Redesigning a nanobody against a YcgL domain

The target was the YcgL domain-containing protein IDAT_07485, of which the sequence used may represent a single domain. The site ran across helices, a strand and neighboring loops, and it combined a leucine-rich patch with an acidic stretch.

The target sequence: MLCAVYRSPKRADTYLYMAHPADFSLLPETLAKSFGQPQKVMVIALNDERKLARLSIAELKQHLEDPGFYLQLPPQPENLLKKELAK

The starting binder, a 121-residue nanobody: EVQLVESGGGLVQPGGSLRLSCAASGFFLSWYYMSWVRQAPGKGLEWIGRIYPKGRTDYNPSLKSLVTISRDNSKNTLYLQMNSLRAEDTATYYCATNFPGGPGKIKADYWGQGTTVTVSS

Residues are numbered sequentially along each chain, not by an antibody scheme. All structures and binding outcomes here were computed rather than measured.

In the starting model, the nanobody's first binding loop, CDR1, laid aromatic rings on the target's Leu31, Leu71 and Leu73. CDR2 faced the target's Asp66 and Pro67, while CDR3 reached its Arg54, Glu59, Tyr70 and Gln76. Each variant was built on the best design so far and compared with it.

The first variant was W31Y+K54S. The binder's Trp31, in CDR1, lay against the target's Pro28, Thr30, Leu31, Ser34 and Leu71 and hydrogen-bonded to Thr30, while Lys54 in CDR2 had no lasting partner. Predicted affinity fell, and the changes were dropped. The variant could not be placed reliably on the target. Tyrosine may have covered the hydrophobic patch less fully, though its effect could not be separated from the serine's.

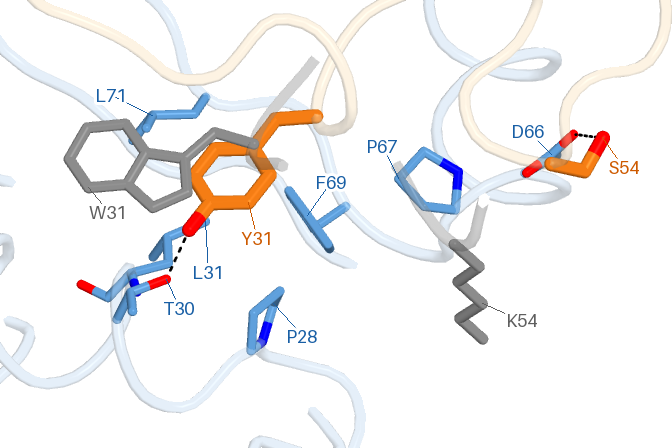
W31Y+K54S near target Thr30, Leu31, Asp66 and Leu71, with old side chains gray, new ones orange and target residues blue. Dashes in these pictures mark polar contacts in a single prediction; the text follows the consensus of the predictions, so the two can differ.

Next came Y33W+N98I. Tyr33 in CDR1 rested on the target's Asp66 and Pro67 and hydrogen-bonded to the Asp66 backbone; Asn98 in CDR3 grazed the target's His63, Tyr70 and Leu71. The pair was predicted to be harmful and was set aside. No dependable binding mode emerged, so crowding by the larger tryptophan was only a possibility.

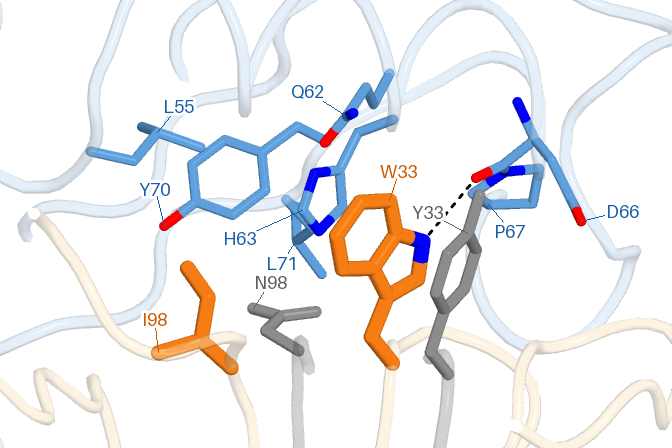
Y33W+N98I near target His63, Asp66, Pro67 and Tyr70.

Y33H+P100R replaced the same tyrosine along with CDR3's Pro100, which sat against the target's Glu59. Predicted affinity rose sharply, making this the best design so far. The binder shifted: its His33 lay against the target's Gln62 and His63 and kept the bond to the Asp66 backbone, while its Arg100 formed a salt bridge with Glu59. The binder's Pro53 and Lys54 settled onto Asp66, although its Arg56 and Lys107 lost salt bridges. A smaller ring and a positive charge facing an acid plausibly made a better fit, but neither change was tested alone.

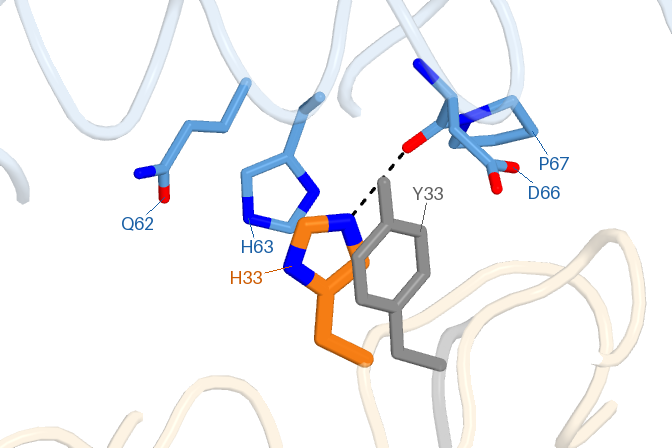
Y33H beside target Gln62, His63, Asp66 and Pro67.

K54R altered the binder lysine that now leaned on the target's Asp66 and bonded to it through its own backbone. Predicted affinity held steady, and lysine stayed. Arginine formed a salt bridge with Asp66 in place of the backbone bond, perhaps an even trade.

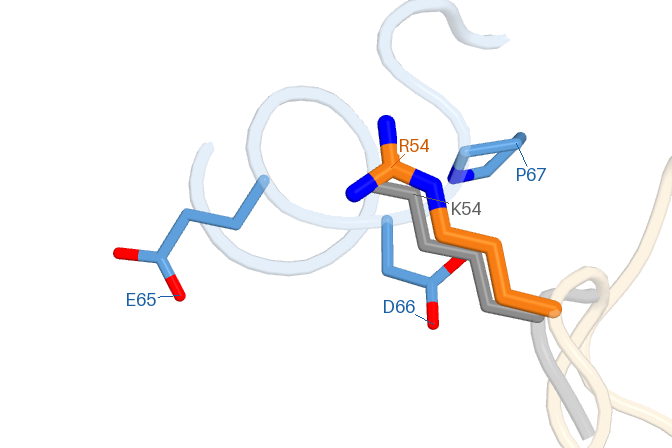
K54R beside target Glu65, Asp66 and Pro67.

In N98D+D109L, both changes were in CDR3, where Asn98 touched the target's His63 and Asp109 hydrogen-bonded to the target's Tyr70. The modelled interface deteriorated, and neither was kept. Asp98 took over the bond to Tyr70, while Leu109 only brushed the target's Arg54 and Gln76. Moving the acid may have partly buried a charge while leaving the leucine little to cover.

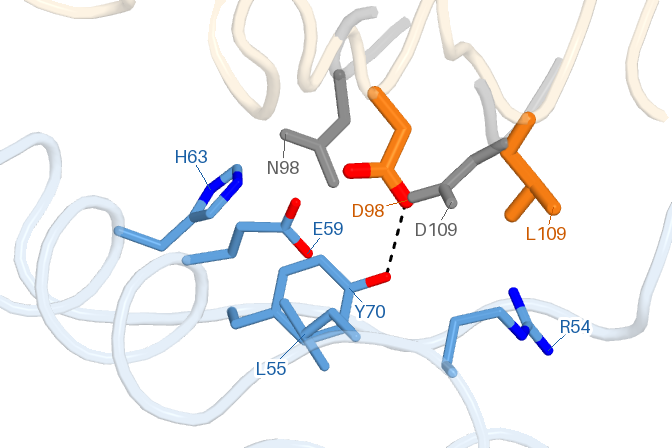
N98D+D109L near target Arg54, His63 and Tyr70.

W31R+Y52R exchanged two binder aromatics for arginines. Trp31 contacted the target's Thr30, Leu31, Phe69 and Leu71, whereas Tyr52 in CDR2 scarcely reached its Asp66. This was computed to be strongly unfavorable and was discarded. There was no trustworthy structure to inspect, but a charge would be expected to suit the hydrophobic patch poorly, and the second arginine may have added to the cost.

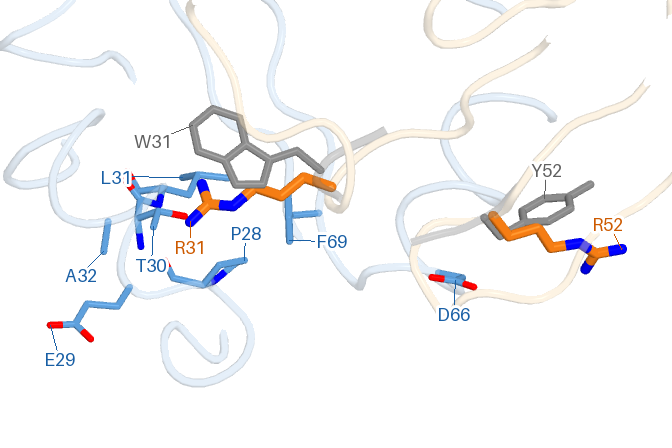
W31R+Y52R laid onto the earlier design's pose, near target Thr30, Leu31, Asp66 and Phe69.

Then came Y32F+K105E. Tyr32 in CDR1 lay on the target's Leu71 and Leu73 and hydrogen-bonded to the Leu71 backbone; Lys105 in CDR3 made no consistent contact. The modelled interface improved, and both changes were carried forward. Phe32 kept the leucine contacts without the hydrogen bond, and Glu105 found no partner. The binder's His33 gained a bond to the target's His63, and its Trp31 and Lys54 reached the target's Ser34 and Pro67 respectively, while its Asp109 let go of Tyr70. A nonpolar ring may suit the leucines better, although the charge reversal could also have contributed.

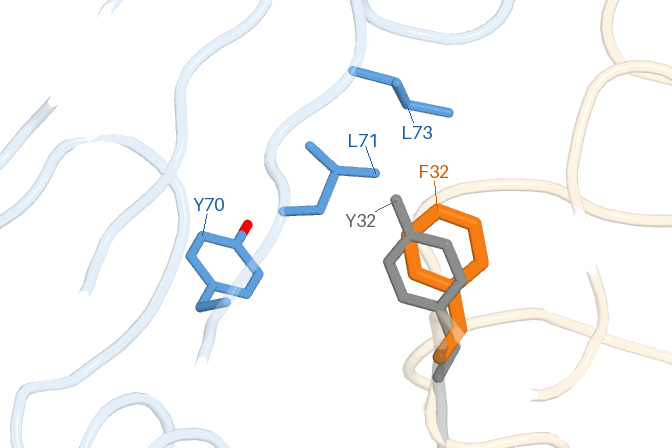
Y32F beside target Tyr70, Leu71 and Leu73.

K54R+K107R swapped the binder's Lys54, which rested on the target's Asp66 and Pro67, and CDR3's Lys107, which by now had no regular partner. The pair was predicted to be harmless, but brought no gain and was not adopted. Arg54 in the binder bonded to the backbone of the target's Glu65 and Pro67, and Arg107 formed a salt bridge with its Glu59. Losses elsewhere, including a backbone bond from the binder's Gly26 to the target's Arg11, may have offset these additions.

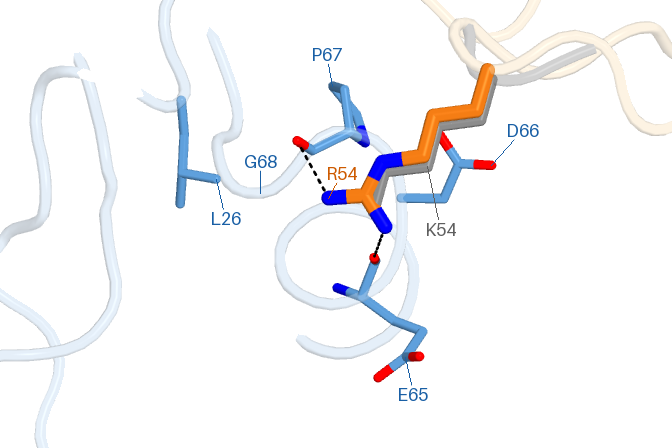
K54R near target Glu65, Asp66, Pro67 and Gly68.

P53A+K54R changed neighboring CDR2 residues, both in contact with the target's Asp66 and Pro67. Predicted affinity hardly moved, so the design stood. Ala53 retained only Pro67, while the arginine paired with Asp66 and bonded to the Pro67 backbone. The binder's His33 lost its bond to the target's His63 as Asp109 regained its bond to Tyr70, suggesting that contacts were merely redistributed.

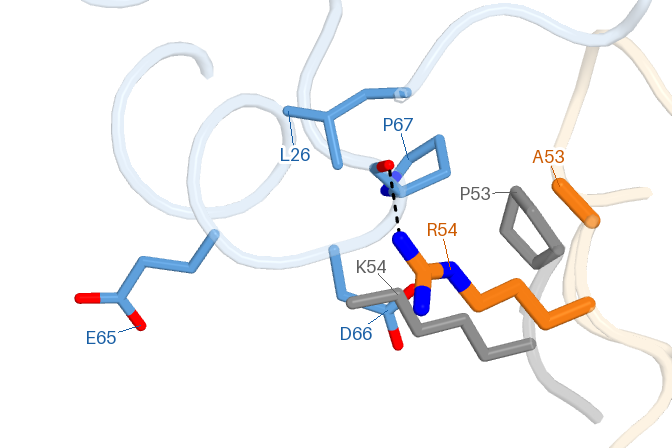
P53A+K54R near target Glu65, Asp66 and Pro67.

K54R was then tried alone in this background, again replacing the lysine on the target's Asp66 and Pro67. It was computed to be neutral and was not retained. Arginine preserved those contacts and added a hydrogen bond to the Pro67 backbone. Such a bond may earn little when it simply replaces bonds to water.

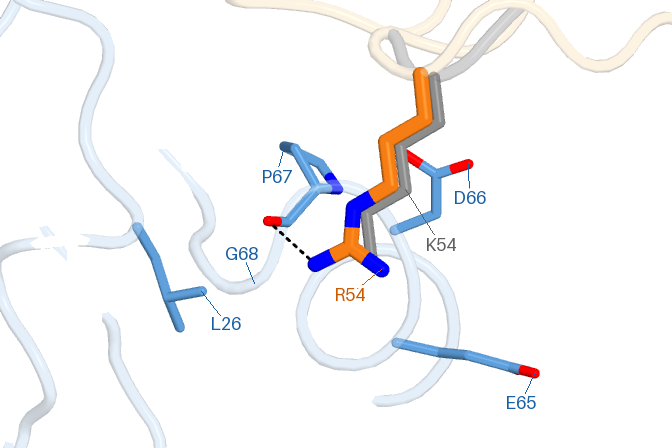
K54R with target Leu26 and the stretch from Glu65 to Gly68.

Y52T+K54R combined that substitution with a change to the binder's Tyr52, which only skimmed the target's Asp66. Predicted affinity fell, and the variant was rejected. Thr52 hydrogen-bonded to Asp66 and the arginine to the target's Glu65 backbone, but the binder's His33 lost its contact with Gln62 and its bond to His63. Since K54R alone had been neutral, the threonine or the combination was the likely cause. The tyrosine ring may help support the binder's loops.

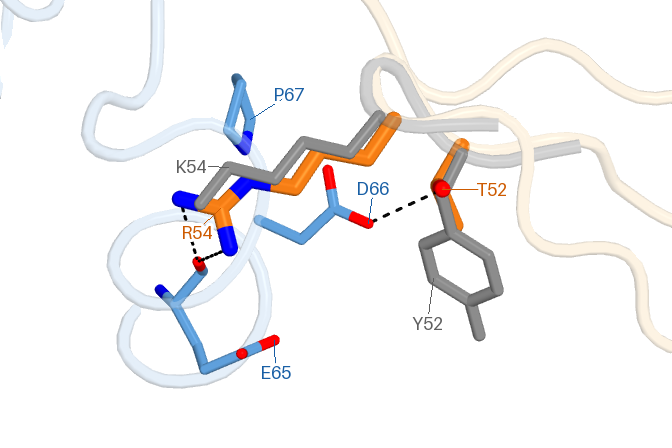
Y52T+K54R beside target Glu65, Asp66 and Pro67.

G101S+K107R involved two CDR3 positions, neither in steady touch with the target. The modelled interface was no better and no worse, and the changes were left behind. Ser101 just reached the target's Glu59, while the target's Arg54 gained a bond from Arg107 to its backbone and a salt bridge with the binder's Asp109. These extra polar contacts apparently added little.

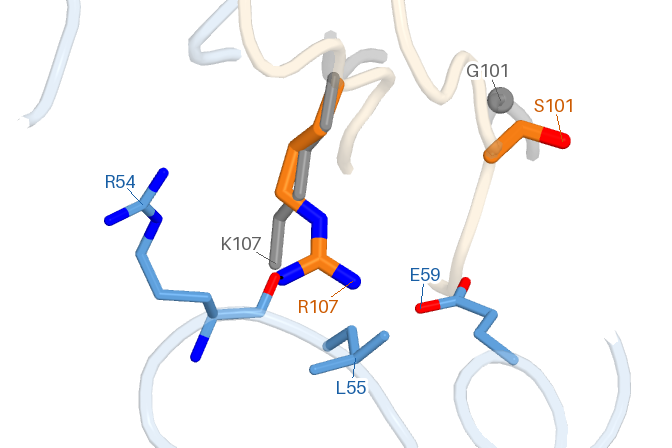
G101S+K107R near target Arg54, Leu55 and Glu59.

H33Y+R100P restored two starting residues. The binder's His33 had engaged the target's Gln62, His63 and Asp66, and its Arg100 had bonded to the target's Arg54 backbone, lain along Leu55 and paired with Glu59. Predicted affinity fell steeply, so histidine and arginine remained. The binder moved, Pro100 hardly met Glu59, and the binder's Pro53 and Lys54 came away from Asp66. Tyr33 still touched Gln62 and His63 and bonded to the target backbone, but lacked the bond to His63. This supported the value of the pair without dividing the credit.

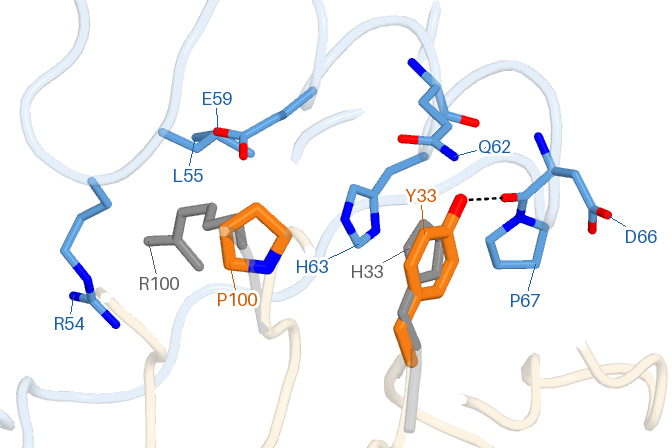
H33Y+R100P near target Glu59, Gln62, His63 and Asp66.

K107R by itself replaced the unengaged CDR3 lysine. It was predicted to make no real difference, and lysine was kept. Arginine found no stable partner either, consistent with a peripheral position.

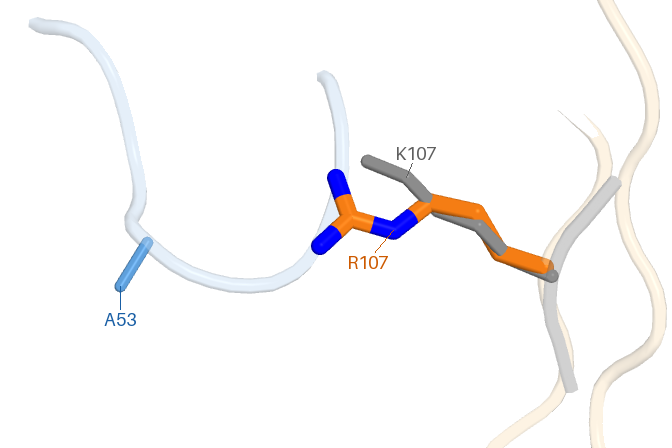
K107R near target Ala53.

In K54H+Y110Q, the binder gave up the lysine on the target's Asp66 and Pro67, and also CDR3's Tyr110, which lay against the target's Leu73 and Gln76 and bonded to its Pro74 backbone. The combination was computed to be unfavorable and went no further. Gln110 kept the bond and the Gln76 contact but lost Leu73, and His54 made only glancing contact with Asp66. Reduced packing at either place could have been responsible.

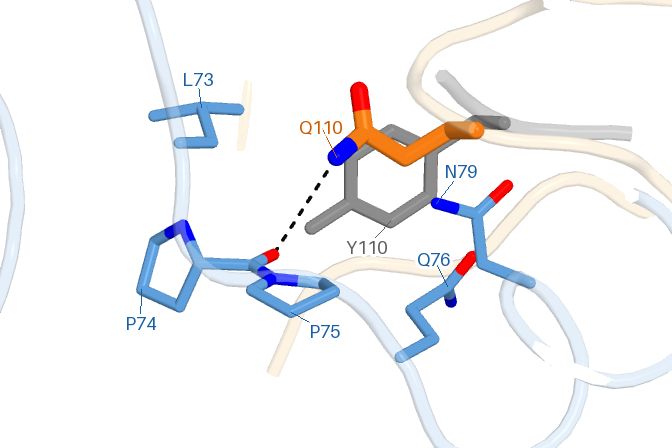
Y110Q beside target Leu73, Pro74 and Gln76.

F28H changed a CDR1 phenylalanine resting on the target's Thr30. Predicted affinity stayed level, and phenylalanine remained. Histidine scarcely reached Thr30, which suggested that this contact contributed little.

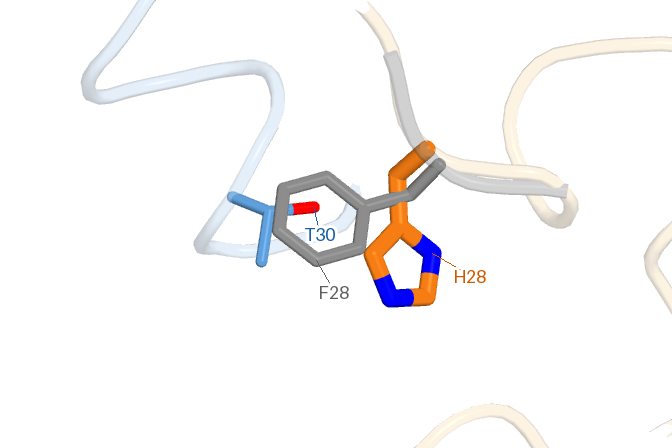
F28H beside target Thr30.

P53A alone removed the CDR2 proline that touched the target's Asp66 and Pro67. The change was predicted to be harmless, though it was not taken up. Alanine still met Pro67. The binder's Lys54 lost its backbone bond to Asp66 while its Arg56 gained a salt bridge there, so the loop seemed to have alternative ways of holding that acid.

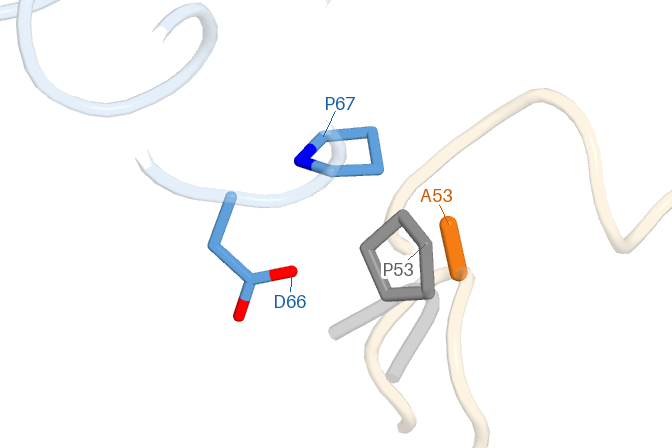
P53A beside target Asp66 and Pro67.

S30W+W31N moved the tryptophan one place along CDR1. Ser30 had no persistent contact, while Trp31 covered the target's Thr30, Leu31, Ser34 and Leu71 and hydrogen-bonded to Thr30. The modelled interface deteriorated, and the variant was dropped. Trp30 only grazed the target's Pro28 and Thr30, and Asn31 touched its Leu31 and Phe69. A large ring next door apparently could not replace one seated on the patch.

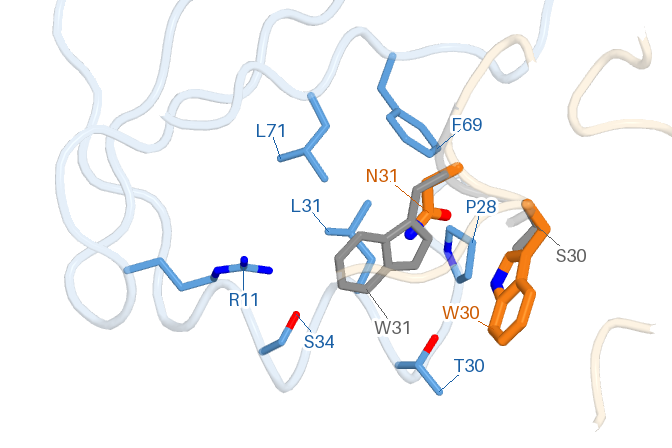
S30W+W31N near target Pro28, Thr30, Leu31 and Phe69.

F99V put a smaller, branched side chain in place of a CDR3 phenylalanine that had no sustained contact with the target. This was predicted to be helpful, and it was kept. Valine made no steady contact either. The binder's Arg100 lost its salt bridge with the target's Glu59 while still lying against it, and framework contacts with the target's Leu81 and Leu85 disappeared. The contacts did not explain the gain; an effect on the shape of CDR3 was one possibility.

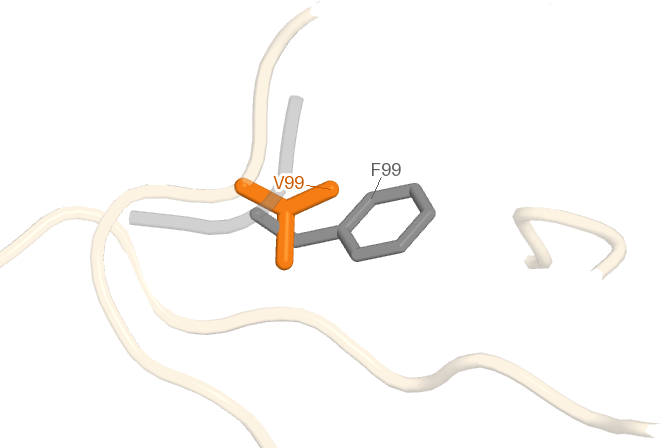
F99V, with no target residue close enough to be drawn.

The best design overall therefore carried Y32F+Y33H+F99V+P100R+K105E. Its predicted affinity was far above that of the starting nanobody, and its interface was modelled with confidence.

The final sequence: EVQLVESGGGLVQPGGSLRLSCAASGFFLSWFHMSWVRQAPGKGLEWIGRIYPKGRTDYNPSLKSLVTISRDNSKNTLYLQMNSLRAEDTATYYCATNVRGGPGEIKADYWGQGTTVTVSS

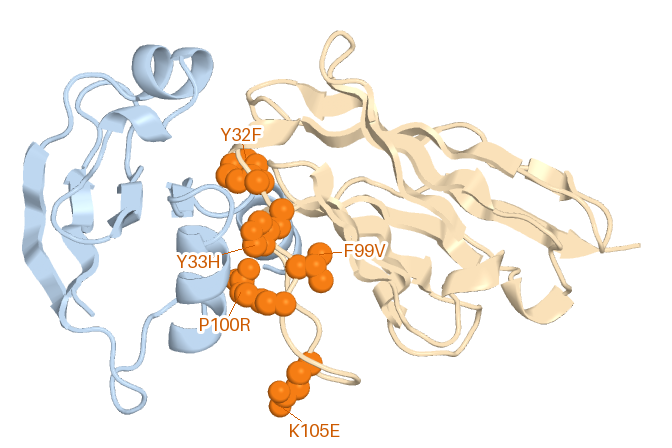
The final complex, with the target pale blue, the binder pale orange and the side chains that differ from the start as orange spheres.

So what did this target want from a binder? On its leucine-rich surface, the predictions favored aromatic side chains: the binder's Trp31 over the target's Leu31 and Leu71, Phe32 over Leu71 and Leu73, and Tyr110 against Leu73 and Gln76. On the polar side, they most strongly favored a compact histidine at binder position 33, facing the target's Gln62, His63 and Asp66, together with a long, positive arginine at 100, beside the target's Arg54 backbone, Leu55 and Glu59. They also favored valine over phenylalanine at binder position 99, the only gain traced to a single change, and keeping the binder's Tyr52, Asn98 and Asp109. Glu105 arrived with Phe32, so its own worth remained unknown.

The predictions argued against variants that removed the binder's Trp31 or Tyr110, enlarged the ring at 33, or moved the acid from 109 to 98, though all of that evidence came from paired changes. Binder positions 28 and 53 tolerated the substitutions tried, and lysine and arginine were interchangeable at 54 and 107, where extra hydrogen bonds and salt bridges did not raise predicted affinity.